Sequence changes in a minibinder against a DUF6504 domain-containing protein

Target, a DUF6504 domain-containing protein from unclassified Chloroflexota (possibly a single domain of it): MKLFKSHKSVPSREPIRLLALHHGYFPRRFAWRGQNYAIDTVERAWTEVRSGGTVEGYRFRVRCAEGTFELLQEAASKRWYLIRGRAL

Starting minibinder, 64 residues: QNNERRQPIDKALMKKLLRELGKKFPKKFSKKKIEKLIKKFEKNPDGFMKFYNKYRKEFDALLQ

Predicted starting complex, target first:
């Protein structure tokens, strides 16, 4: 999987390992590129849905000491990703 | 429309957490206050995230 591609504003997903969840929903710690990150603040949380209400995933904007990150959990796979770049 | 649309966080989870908060801390969060907060945040889900972050220690205590 490519980590990212500078192709204008197309967002990319980089796999991460979720190390801790609170309440089965809010990420608390994750590992990315060999480094562990503690989440100080979940600034925003939202559910991404298709037309008709089917949940595609859960997205979080989180603040760590290292900076702000956007994380995504895919609903079907339960896999976690770090989102890089902006949605068009 | 795009396949990726943003919706508020899961309202069922929000209600559950608020009710548990009221059970754990009834002096700070009466049952009446909790139900009022539920109605408020159903209308403005971003408000719940501010509330969650403000009372993070109390919500963390629910994990015990």
């Amino acid at each position: 999987m490519k980590l990212f591609k500078s192709h204008k504003s197309v967002p990319s997903r980089e796999p991460i390992r979720l190390l801790a969840l609170h309440h089965g929903y809010f990420p608390r710690r994750f590992a990315w590129r060999g480094q562990n990150y503690a989440i100080d603040t979940v600034e925003r949380a939202w559910t991404e849905v298709r037309s008709g209400g089917t949940v595609e995933g859960y997205r979080f904007r989180v603040r760590c000491a290292e900076g702000t990150f956007e994380l995504l959990q895919e609903a079907a796979s339960k896999r976690w990703y770090l989102i890089r770049g902006r949605a068009l | 429309q795009n396949n990726e649309r943003r919706q508020p966080i899961d309202k069922a989870l929000m209600k559950k957490l608020l009710r548990e908060l009221g059970k754990k801390f009834p002096k700070k969060f009466s049952k009446k206050k909790i139900e009022k907060l539920i109605k408020k945040f159903e209308k403005n889900p971003d408000g719940f995230m501010k509330f969650y972050n403000k009372y993070r220690k109390e919500f963390d205590a629910l994990l015990q």

The site consists largely of target strands. A short binder strand pairs with the backbone of target Thr47 and Val49, while the following loop and the first and third helices cover target His22, His23, Tyr25, Phe26 and Val42. All structures and binding outcomes here are predictions, with no experimental measurements behind them. Each variant is made from, and compared with, the best design so far, called the parent sequence.

Predicted affinity following Q7M/L17V turns out lower. In the parent sequence, strand residue Gln7 pairs with target Thr47 and lies against Val49, while Leu17 in the first helix meets target His23. The variant cannot be placed reliably, so neither change can be singled out.

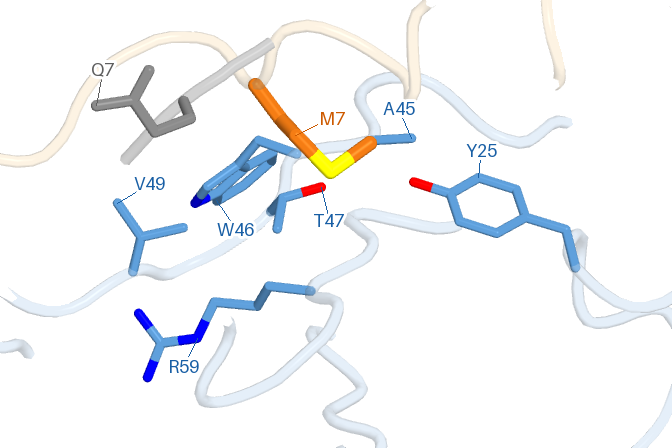
Q7M overlaid on the earlier pose, with the old side chain gray, the new one orange and target residues, including Thr47 and Val49, blue. In every panel, a dashed line is a polar contact in that particular model; some don't hold up in repeat predictions, and the text doesn't count them.

In this binder, E4R/D10P greatly boosts predicted binding. Strand residue Glu4 sat near the like-charged target Glu48, which Arg4 only grazes. In the loop, Pro10 rests on target Tyr25, where Asp10 had no lasting contact. Relief of repulsion and added ring packing may both contribute, and both changes are carried forward.

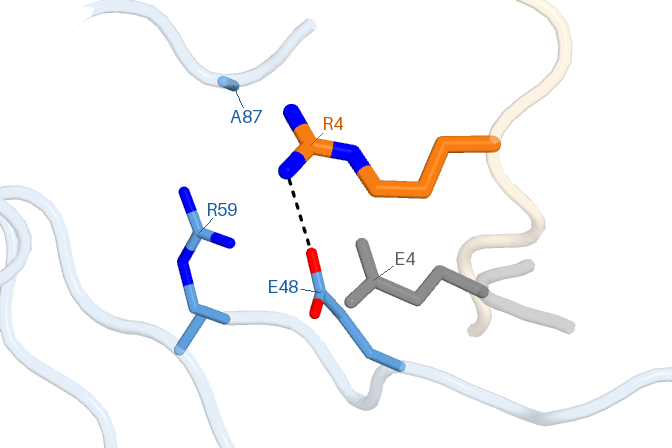
E4R near target Glu48 and Arg59, with the old binder overlaid on the new pose.

The model suggests that R4Y/Y52M leaves affinity far lower than before. Tyr4 lies against target Glu48, Arg50 and Glu56 but offers the acids no positive charge. Met52, in the third helix, still meets target Phe26 but lacks a ring. Either loss could matter.

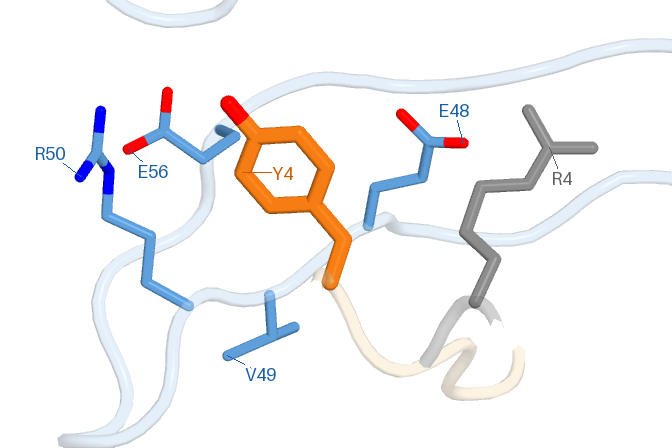
R4Y near target Glu48, Arg50 and Glu56, with the old binder overlaid on the new pose.

The computed result for L13F/L63E is tighter binding. In the first helix, Leu13 touched target Tyr25, whereas the larger Phe13 spans His23, Tyr25 and Phe26. In the third, Glu63 keeps the packing against target His22 and His23 and adds hydrogen bonding to His23, including its backbone. Broader aromatic contact and polar pairing are both plausible gains, and both changes are kept.

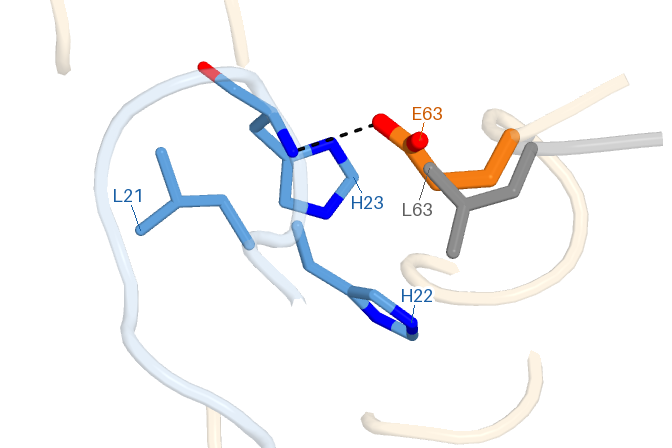
L63E beside target His22 and His23.

Taken on its own, L17T appears to strongly disfavor binding in the model. The shorter, more polar Thr17 loses steady contact with target His23. Binder Phe48 and Tyr52 gain packing nearby, but apparently cannot replace the cover that leucine provides.

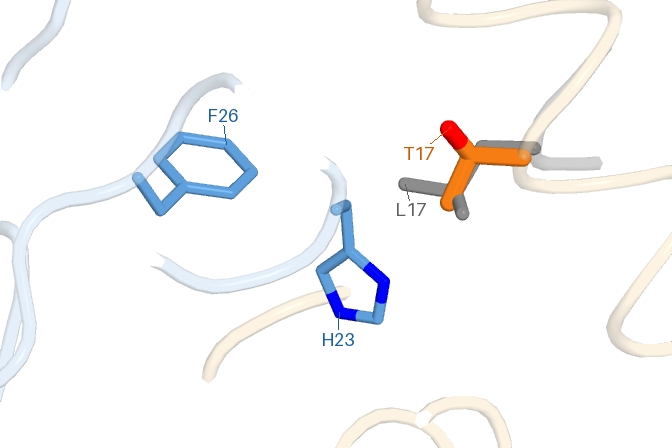
L17T with target His23 and Phe26.

Modelled affinity following R5E turns out lower. Either residue at this strand position pairs with the backbone of target Val49, so the local contacts do not explain the decline.

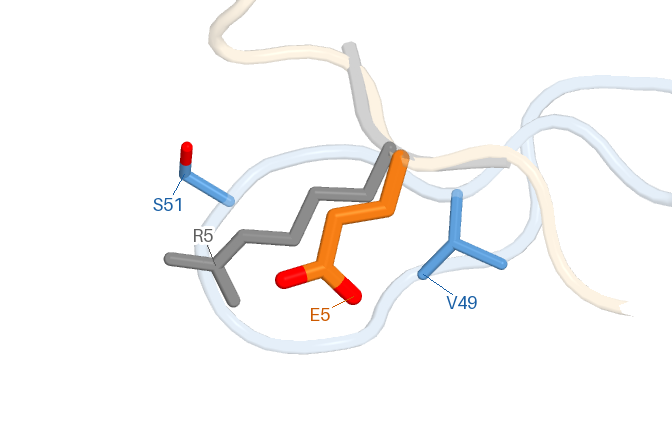
R5E beside target Val49 and Ser51.

In this binder, R5K/I9F sharply reduces predicted binding. Arg5 paired with target Val49, and loop residue Ile9 fitted against target Tyr25 and Ala45. No dependable arrangement emerges for the variant. Phenylalanine may be too bulky here, although its effect is not separated from that of Lys5.

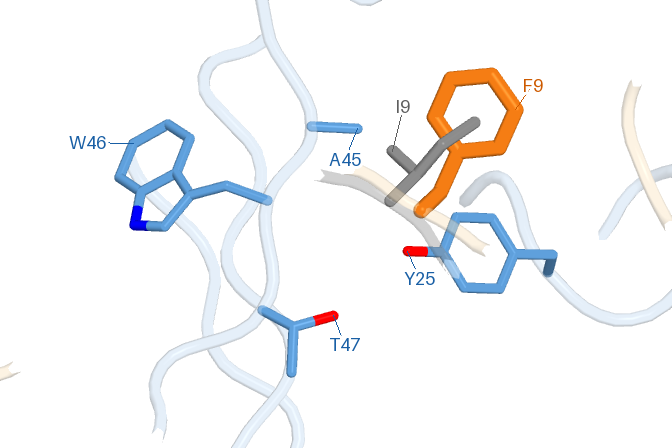
I9F with target Tyr25 and Ala45.

The model suggests that F48H/M49F leaves affinity much lower than before. In the third helix, Phe48 only brushed target Phe26, while Met49 nestled against Phe26 and Val42. The variant's placement is uncertain. A rigid ring may fit less well than flexible methionine, or polar His48 may disturb the binder's own packing.

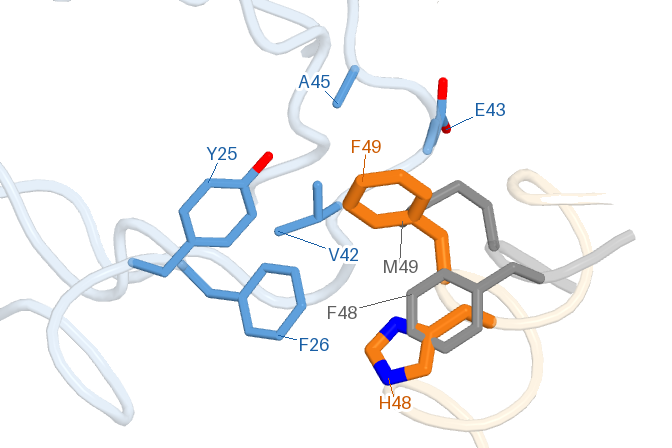
F48H/M49F near target Phe26 and Val42.

For I9M, the computation gives weaker binding. Met9 keeps target Tyr25 but exchanges Ala45 for Phe26, and a new salt bridge from binder Arg6 to target Glu70 does not compensate. Compact, branched isoleucine seems better suited to the space beside Ala45.

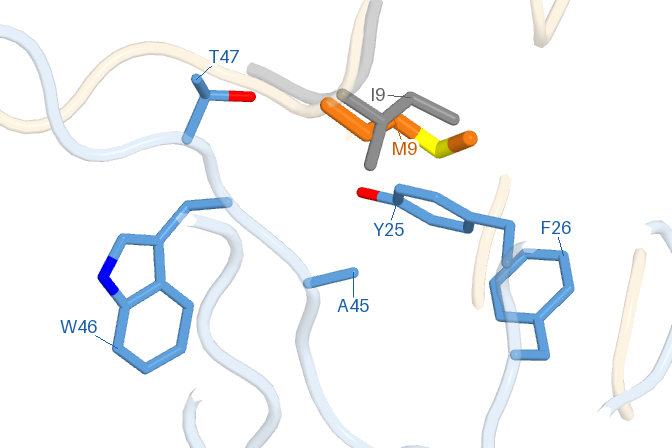
I9M among target Tyr25, Phe26 and Ala45.

Taken as a pair, R4E/Q7L is predicted to disfavor binding heavily. In the current parent sequence, Arg4 forms salt bridges with target Glu48 and Glu56, despite lying near target Arg13. Glu4 instead faces those acids with like charge, a likely penalty. Leu7 preserves the pairing with target Thr47 and the contact with Val49.

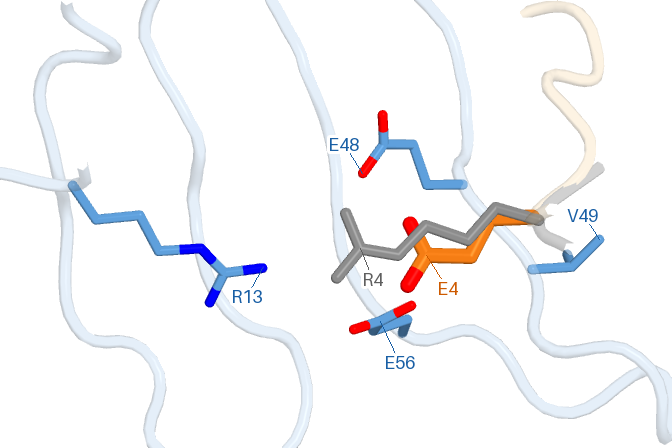
R4E with target Arg13, Glu48 and Glu56.

Predicted affinity following R4E alone turns out lower. The salt bridges disappear and Glu4 finds no stable partner, supporting a role for positive charge here. The drop is smaller than with R4E/Q7L, which suggests that Leu7 carries a cost of its own.

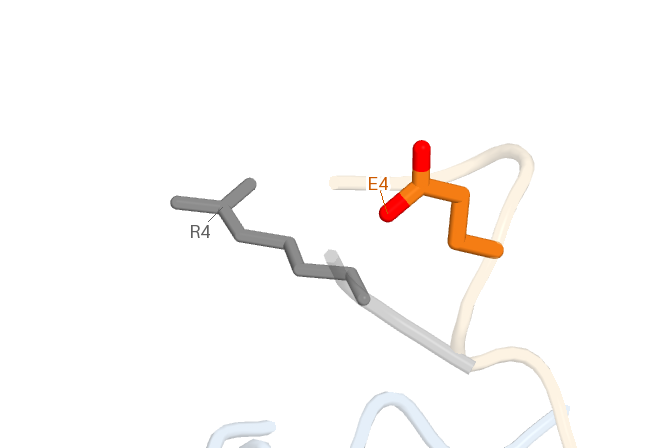
R4E, with the old binder overlaid on the new pose.

In this binder, Q7N/M49G greatly reduces expected binding. The changes shorten the side chain that lay against target Val49 and remove the one covering target Phe26 and Val42. Glycine may also loosen the helix, but without a trustworthy complex the causes remain unresolved.

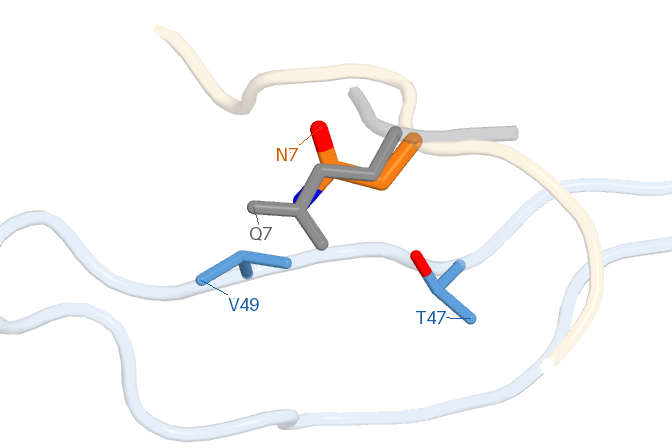
Q7N beside target Thr47 and Val49.

The model suggests that R56Y leaves affinity lower than before. Arg56, in the third helix, hydrogen-bonds to the backbone of target Asp40 but sits near the positive target Arg28. Tyr56 gives up that bond, lies against target His22 and Arg28, and hydrogen-bonds to Arg28. These favorable-looking contacts do not readily explain the result.

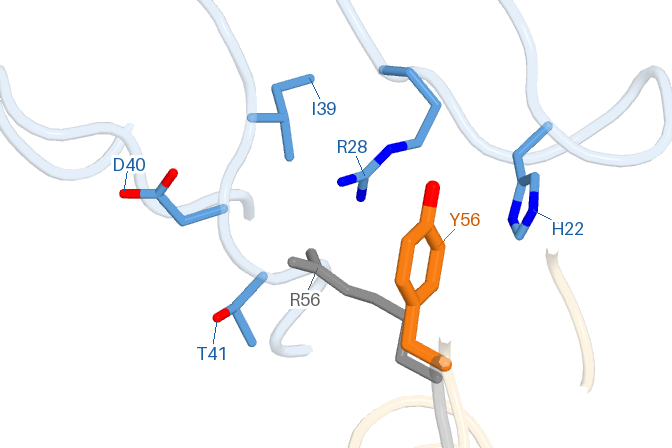
R56Y among target His22, Arg28 and Asp40.

The computed outcome for R56K is tighter binding, and the change joins the parent sequence. Lys56 only skims target His22, losing both the Asp40 bond and the close approach to Arg28. Meanwhile, binder Tyr52 gains packing and a hydrogen bond with target His23, and binder Glu63 shifts a hydrogen bond from His23 to His22. Reduced repulsion or this rearrangement may outweigh the losses, which include a salt bridge between binder Asp60 and target Arg28.

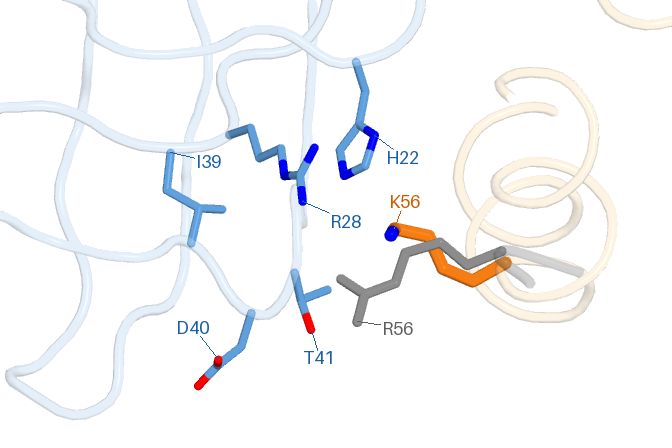
R56K among target His22, Arg28 and Asp40.

Taken together, the changes F13E/L17P appear to disfavor modelled binding. Glu13 retains target Tyr25 but loses His23 and Phe26, while Pro17 still touches His23. Lost aromatic cover and a proline within the first helix are both possible causes.

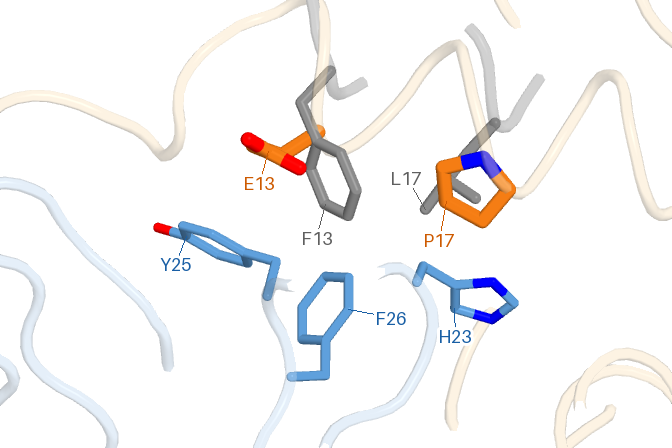
F13E/L17P with target His23, Tyr25 and Phe26.

Predicted affinity following D60G turns out essentially unchanged. Asp60, in the third helix, scarcely reaches target His22, and Gly60 has no persistent contact, so little seems to be lost. The parent sequence keeps Asp60.

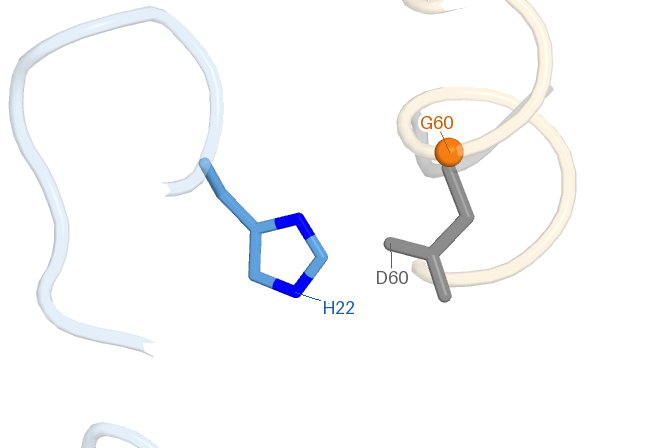
D60G near target His22.

In this binder, I9T/D60Q strongly reduces computed binding. Thr9 holds target Tyr25 but loses Ala45, as Met9 did, and binder Asn3 no longer pairs with target Ser51. Gln60 gains packing and a hydrogen bond with target His22. A loosened loop and strand may be responsible, though neither change is isolated.

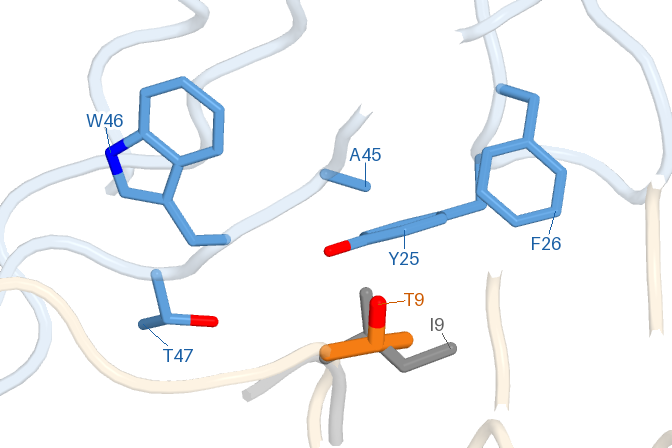
I9T with target Tyr25 and Ala45.

The model suggests that Q7Y/P10I leaves affinity far below that of the parent sequence. Tyr7 moves onto target Ala45 and Trp46, and binder Arg6 takes over the pairing with target Thr47. Ile10 meets target Ala45, whereas Pro10 lay against Tyr25 and Tyr58. The strand seems to slip out of register, and binder Arg4 loses its salt bridge to target Glu56.

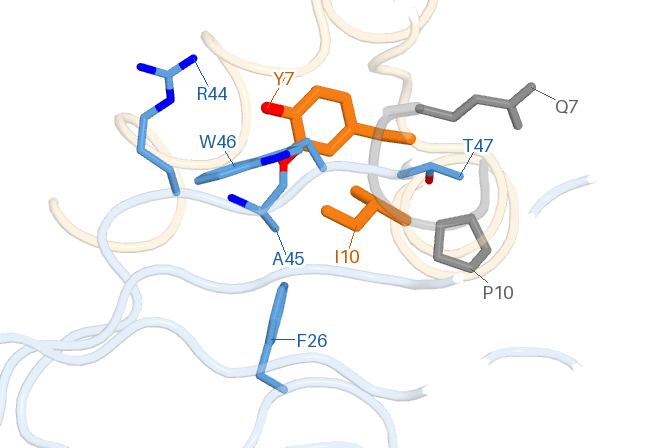
Q7Y/P10I near target Ala45, Trp46 and Thr47, with the old binder overlaid on the new pose.

For K56Y/L62Q, the computation gives much weaker binding. Tyr56 again engages target His22 and Arg28, and binder Tyr52 turns from target His23 to His22. In the third helix, Gln62 still touches His23 but is more polar than leucine. Poorer cover of His23 may contribute, and the R56Y result suggests that tyrosine bears part of the cost.

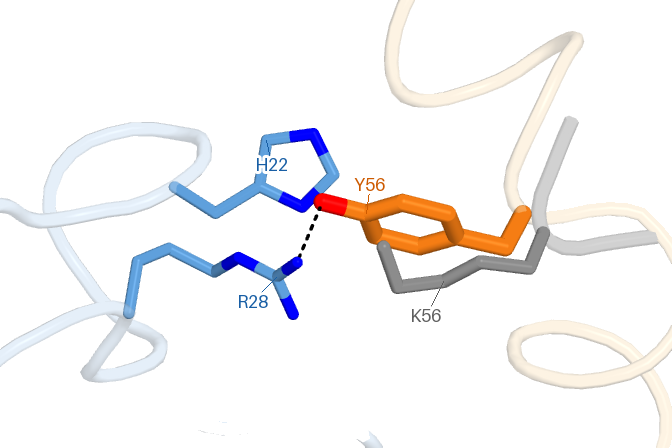
K56Y beside target His22 and Arg28.

The best design overall carries E4R/D10P/L13F/R56K/L63E. It is predicted to bind far better than the starting design, with a confidently modelled interface.

Final sequence: QNNRRRQPIPKAFMKKLLRELGKKFPKKFSKKKIEKLIKKFEKNPDGFMKFYNKYKKEFDALEQ

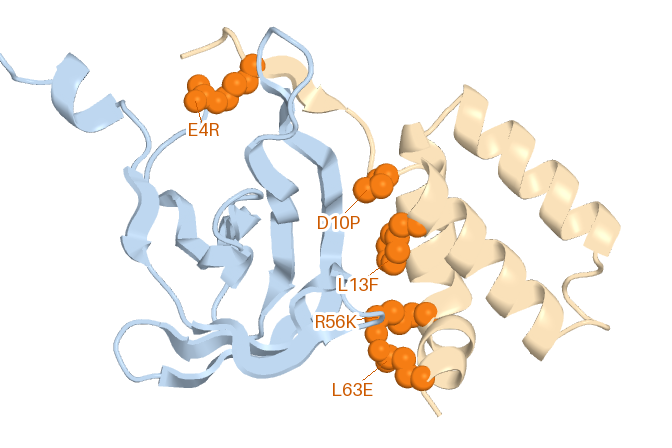
The whole final complex, with the target pale blue, the binder pale orange and side chains that differ from the start as orange spheres.

The predictions favor a binder strand held in register, with Asn3, Arg5 and Gln7 pairing with the backbone of target Ser51, Val49 and Thr47, respectively. Arginine suits binder position 4, near target Glu48 and Glu56. In the loop, the preferred design places branched Ile9 against target Tyr25 and Ala45, and Pro10 against target Tyr25 and Tyr58.

Over target His23, Tyr25 and Phe26, the predictions favor aromatic and aliphatic cover from binder Phe13, Leu17, Met49, Tyr52 and Leu62, with Glu63 hydrogen-bonding to the target histidines. Pro10, Phe13 and Glu63 each arrived with another change, so their individual worth is uncertain. Lysine does better than arginine or tyrosine at binder position 56, while position 60 tolerates losing its side chain. The predictions argue against glutamate at binder positions 4 and 5, methionine at 9 and threonine at 17. On the less direct evidence of paired changes, they also discourage other replacements of Ile9 and those tried at Gln7 and Met49.